Scientist: The target is a bacterial MIP18 family-like domain-containing protein: MTDMVENTSVPSTDEPVKTEPNANSAIPQEELARLSDDIISALKTVYDPEIPADIYELGLIYKIDIEDDRSVKIEMTLTAPGCPVAGEMPGWVENAVSTVEGVSDVEVSMTFDPPWTPDRMSEEAQVAVGFY

The starting nanobody is: QVQLQESGGGLVQAGGSLRLSCAASGSIFSRYEDGWYRQAPGKQRELVAAIDSDGRTDYANSVKGRFTISRDNAANTVYLQMNSLKPEDTAVYYCNVILEIGRYILRSYWGQGTQVTVSS

Modelled complex:
């Protein structure tokens, strides 16, 4: 029982693998930089149908975690909780990010805490939608 | 290759003090947040203290007023000063370093853990 806290052979529903105290990641830092760039590019292909800006520039992405197994967990929001595409947009994001070379799995979660505010938009997006 | 080196753990009597250190090296990315977590036998790992890139700190209620997290950016080292230690502080303490790979893209690194034992 020497490695109970570091057991990489427990993959499926077991969360301890990604909370293991192993300091060294298997993913090279140059690969992390490439993954980051490609994930951002993929997110920029996804639009809210009501707004002339992509979801990344709108500031709808709160957090992206790249795990040791190259799975990607995305926490995101919508401009309003009652948005008609609330049920569909997580799938659009999942599909887009899944096209990135080297990504093994994508999990998208929605949150409305904190609520989105217009000041999360990039300057370019603010101008495009009339906020300035 | 990111490496974390923890030090400062050990055995101490109740009421005593210890200072944990975690030196980080090898990163090409900006620091987003540093933290200390602990795990006692049979318990889940819990946040003890965190410090973000702006220097704002957060503490578990059980350690407020007794523990202080700090960071030396030039040394790439985060510290946990633990005062007025109690037997319930006994646990393995883990350094956690979160790097910003890209805007909102985060990567978490963990130390190997250091044992802190507080005897009554």

Colleague: The structures and binding effects are all computed, not measured, and may be mistaken.

Scientist: Numbering each chain sequentially, how does the binder's Ile105→Asp + Leu106→Glu affect recognition of the target?

Colleague: Predicted recognition suffers, so the starting design remains the baseline. In CDR3, Ile105 sits against the target's Ser36, Ile40, Ile64 and Ile66, while Leu106 touches Lys63 and forms a backbone hydrogen bond with Ile64. The variant has no reliable pose. Burying a carboxylate among isoleucines is probably costly, though the two mutations can't be judged separately.

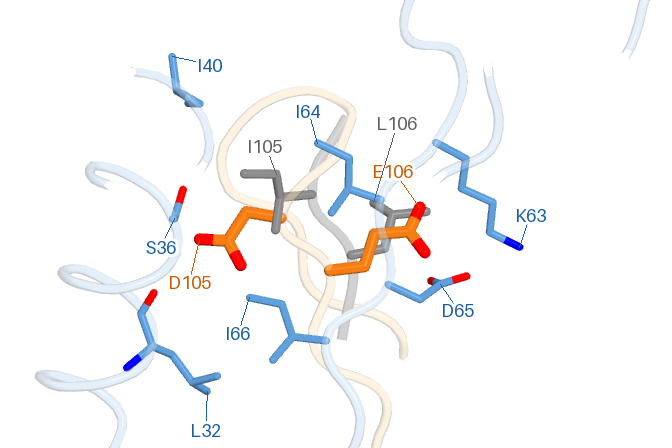
Ile105→Asp + Leu106→Glu overlaid on the earlier pose near target Ile40, Lys63, Ile64 and Ile66, with old side chains gray, new ones orange and target residues blue. Only one of the repeated predictions is pictured each time, with dashes for its possible hydrogen bonds; the description keeps to bonds found in a majority of the models.

Scientist: Suppose we introduce Gly102→Lys + Leu106→Phe. What happens to binding?

Colleague: Predicted binding increases, making this the baseline. Gly102 only grazes the target's Ser36, whereas lysine lies along Ser36 and Ile40 and forms a salt bridge with Asp37. Phe106 keeps the leucine's contacts and adds a backbone hydrogen bond to target Ile66. The pose shifts, and the binder's Arg103 gains a backbone hydrogen bond to target Tyr56. Either mutation could be responsible.

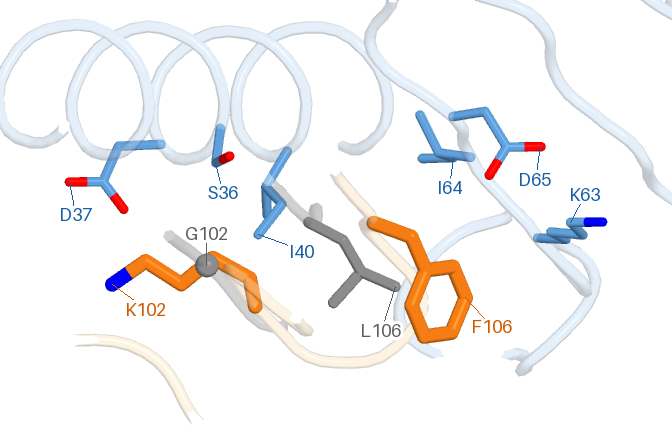
Gly102→Lys + Leu106→Phe with target Ser36, Asp37, Ile40 and Lys63.

Scientist: Is Tyr104→Arg a help, a hindrance, or neither?

Colleague: A predicted hindrance. This CDR3 tyrosine rests on the target's Tyr62 and hydrogen-bonds to Arg120. Arginine keeps the backbone bond to Ile64 but turns to Tyr56 and Ile61 instead. As the binder shifts, Gly26 and Ile28 in its CDR1 lose hold of target Gln29, which may outweigh the new contacts.

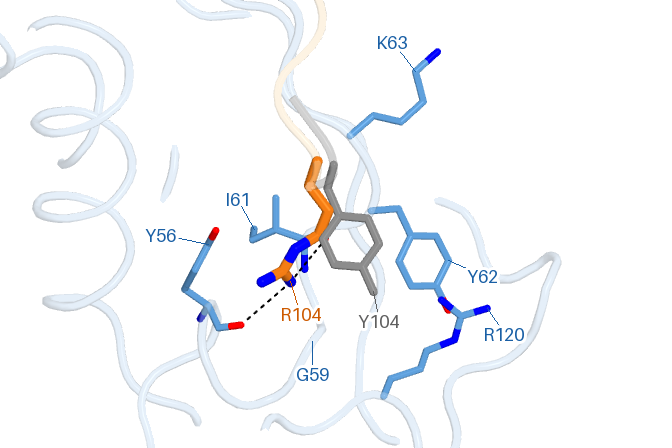
Tyr104→Arg with target Tyr56, Ile61, Tyr62 and Arg120.

Scientist: Is the Ile105→Arg variant going to bind worse?

Colleague: Yes, far worse by prediction, with no dependable pose. Isoleucine fits the largely hydrophobic patch between the target's helix, at Ser36 and Ile40, and its strand, at Ile64 and Ile66. A long, charged side chain is probably hard to accommodate there.

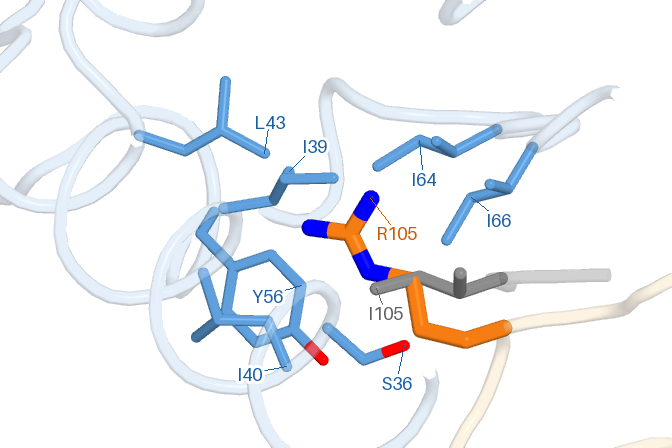
Ile105→Arg overlaid on the earlier pose near target Ser36, Ile40, Ile64 and Ile66.

Scientist: What does Arg107→Asp do to recognition?

Colleague: Predicted recognition suffers badly. Arg107, in CDR3, lies against the target's Leu32 and forms a salt bridge with Asp68. With aspartate, no convincing complex emerges, plausibly because an attraction to Asp68 becomes a repulsion.

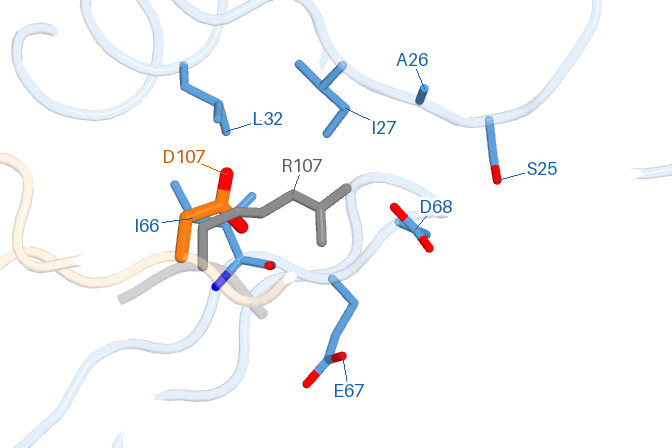
Arg107→Asp overlaid on the earlier pose near target Leu32, Glu67 and Asp68.

Scientist: And what happens to binding with Tyr104→Glu?

Colleague: It is expected to decrease. Glutamate retains the contact with target Tyr62 and the backbone bond to Ile64, but loses the hydrogen bond to Arg120 despite their opposite charges. The binder's Arg103 settles against target Tyr56 in the shifted pose. Since both charged replacements fall short, the aromatic ring may suit this spot better.

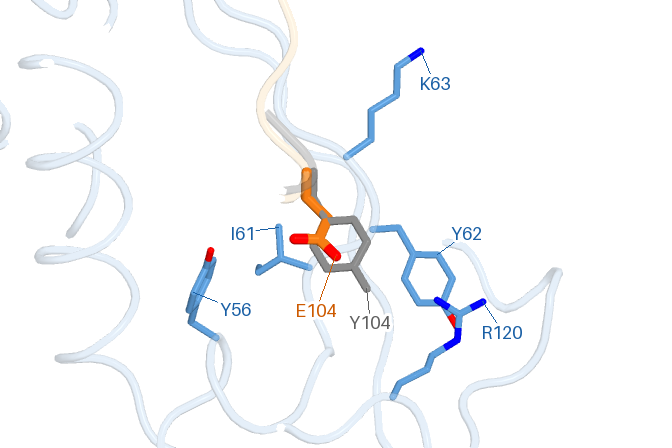
Tyr104→Glu with target Tyr56, Tyr62 and Arg120.

Scientist: What's your verdict on Phe106→Leu + Arg107→Asn?

Colleague: Neither help nor hindrance in the prediction, so the baseline stands. Leucine keeps the contact with target Lys63 and both backbone bonds, to Ile64 and Ile66. Asparagine gives up the Asp68 salt bridge but still touches Leu32 and hydrogen-bonds to the Ile66 backbone. The binder shifts, and its Arg103 lets go of target Tyr56. Neither the ring nor that salt bridge seems indispensable, although the mutations could offset each other.

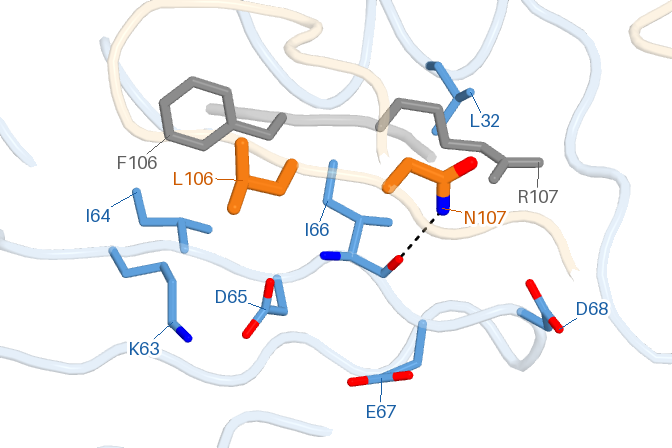
Phe106→Leu + Arg107→Asn with target Leu32, Lys63, Ile66 and Asp68.

Scientist: Will the Ile101→Trp variant bind worse?

Colleague: Yes, it is predicted to. Ile101, in CDR3, sits against Leu32 and Ser36 on the target's helix. Tryptophan is also hydrophobic, yet leaves no trustworthy pose, perhaps because it is too bulky.

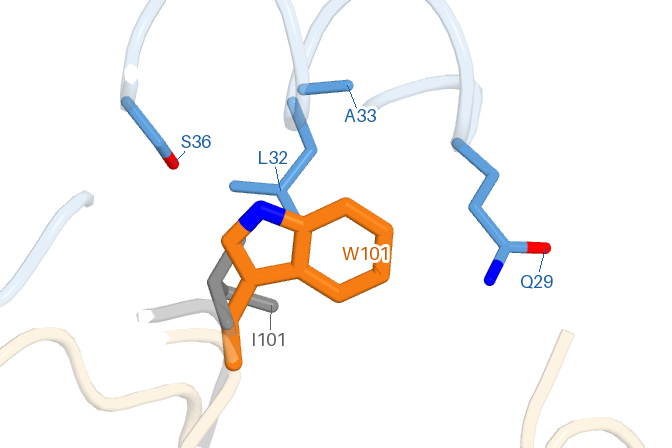
Ile101→Trp with target Gln29, Leu32, Ala33 and Ser36.

Scientist: How is recognition affected by Ile28→Asn?

Colleague: Modelled recognition weakens. This CDR1 isoleucine leans on target Gln29 and bonds to it through the backbone. Asparagine makes no lasting contact, and as the pose changes, the binder's Phe29 comes off target Leu32. The nonpolar side chain may help seat the whole loop.

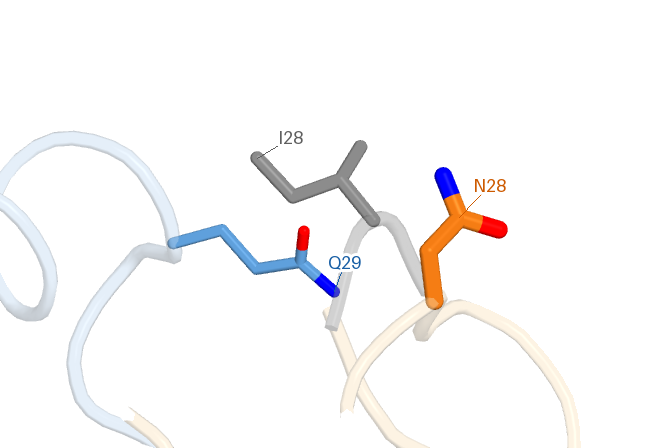
Ile28→Asn with target Gln29.

Scientist: If we introduce Lys102→Arg, where does binding go?

Colleague: Up, according to the prediction, and this becomes the baseline. Arginine preserves the salt bridge to target Asp37 and the contacts with Ser36 and Ile40, and in an adjusted pose also reaches Ala33. Its broader tip probably covers more of the helix while supplying the same charge.

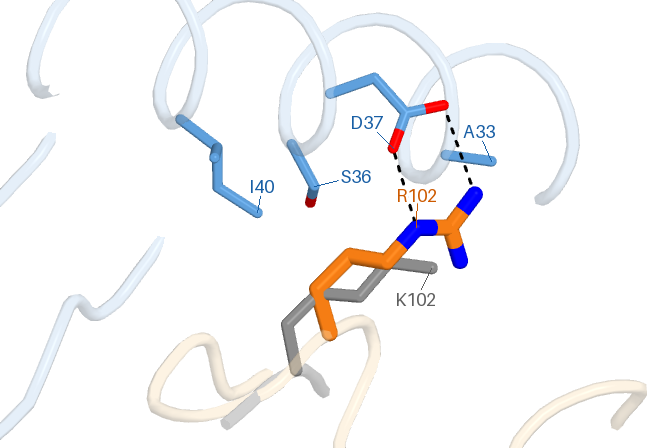
Lys102→Arg with target Ala33, Ser36, Asp37 and Ile40.

Scientist: Would you call Ile101→Pro + Arg107→Met a help, a hindrance, or neither?

Colleague: A large predicted hindrance, leaving no credible pose. In the baseline both residues touch target Leu32, and Arg107 also engages Asp68 and the Ile66 backbone. Proline may distort the loop, and methionine can't replace those polar interactions, but the blame can't be divided.

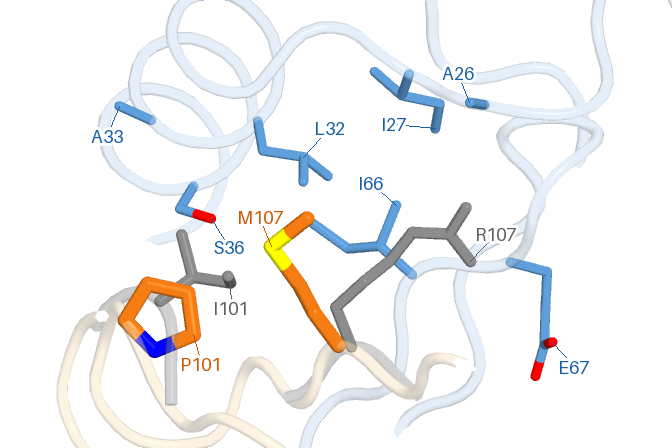
Ile101→Pro + Arg107→Met overlaid on the earlier pose near target Leu32, Ser36 and Ile66.

Scientist: Is the Arg107→Lys variant going to bind worse?

Colleague: No, it is predicted to bind far better, and it becomes the baseline. Lysine keeps the target's Leu32 contact and Asp68 salt bridge, and trades the hydrogen bond to the Ile66 backbone for packing against that residue. The slimmer side chain may fit better as the binder shifts, but the contacts hardly explain so large a gain.

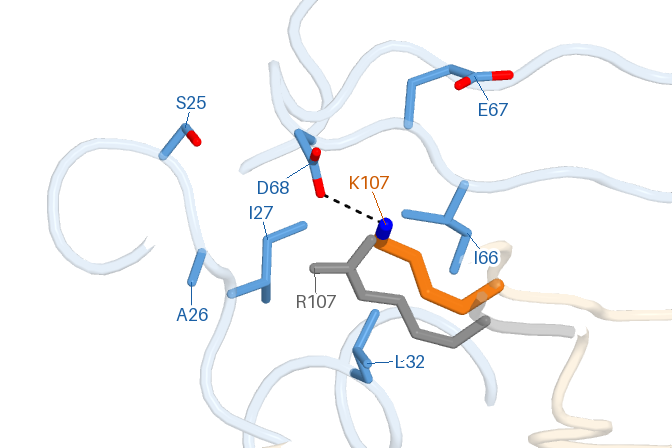
Arg107→Lys with target Leu32, Ile66 and Asp68.

Scientist: What is the effect of Ile105→Asn on recognition?

Colleague: Predicted recognition falls sharply. Asparagine hydrogen-bonds to target Ser36 and the Ile64 backbone, but loses the packing on Ile40 and Ile66. The binder moves: its Lys107 gains a bond to the Ile66 backbone, but its Arg102 leaves Ala33 and Ser36, and its Phe106 leaves Lys63. Extra hydrogen bonds apparently can't replace a hydrophobic anchor.

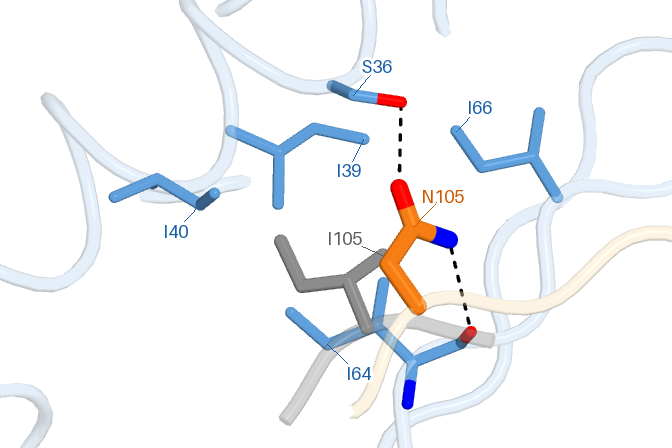
Ile105→Asn with target Ser36, Ile40, Ile64 and Ile66.

Scientist: Say we introduce Ile101→Lys. What happens to binding?

Colleague: Computed binding drops steeply. Isoleucine rests on target Leu32, while lysine yields no reliable pose. Taken with the tryptophan result, this suggests the site prefers a compact, nonpolar side chain.

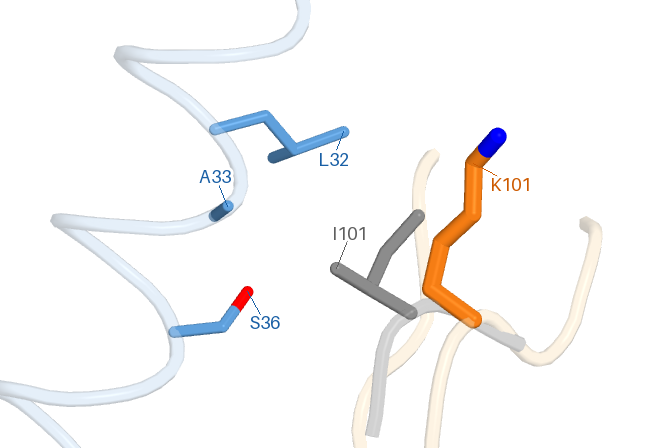
Ile101→Lys with target Leu32, Ala33 and Ser36.

Scientist: And your verdict on Arg102→Leu + Arg103→Tyr?

Colleague: A major hindrance, as modelled. Leucine still touches the target's Ser36 and Ile40, but loses Ala33 and the Asp37 salt bridge. Arg103 only brushes target Tyr56, and tyrosine finds no stable contact in the altered pose. The lost bridge is a likely cause, though two positive charges disappear together.

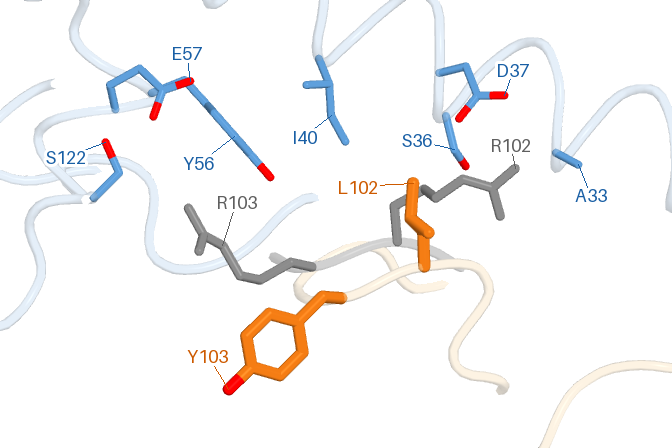
Arg102→Leu + Arg103→Tyr with target Ser36, Asp37, Ile40 and Tyr56.

Scientist: Which design comes out best overall?

Colleague: The one carrying Gly102→Arg + Leu106→Phe + Arg107→Lys. It has a confidently modelled interface and is predicted to bind far better than the start: QVQLQESGGGLVQAGGSLRLSCAASGSIFSRYEDGWYRQAPGKQRELVAAIDSDGRTDYANSVKGRFTISRDNAANTVYLQMNSLKPEDTAVYYCNVILEIRRYIFKSYWGQGTQVTVSS

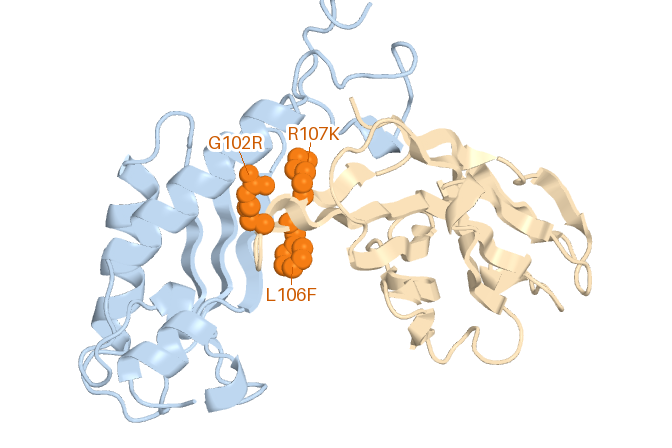
The final complex, with the target pale blue, the binder pale orange and side chains that differ from the start as orange spheres.

Scientist: So what does this target want from a binder?

Colleague: The predictions favor a CDR3 that pairs its backbone with the target's strand, through binder positions 104 and 106, and sets a hydrophobic anchor, Ile105, against target Ile40, Ile64 and Ile66. Positive charges flank that anchor, with arginine preferred at binder position 102, facing target Asp37, and lysine at 107, facing Asp68.

Elsewhere on the binder, they favor compact, nonpolar Ile101 against target Leu32, and tyrosine over a charged residue at 104. Position 106 seems to accept phenylalanine or leucine. In CDR1, Gly26, Ile28 and Phe29 hold the helix around target Gln29.

They disfavor polar or charged residues at binder position 105, bulk or charge at 101, aspartate at 107, asparagine at 28, and removing the positive charges at 102 and 103 together.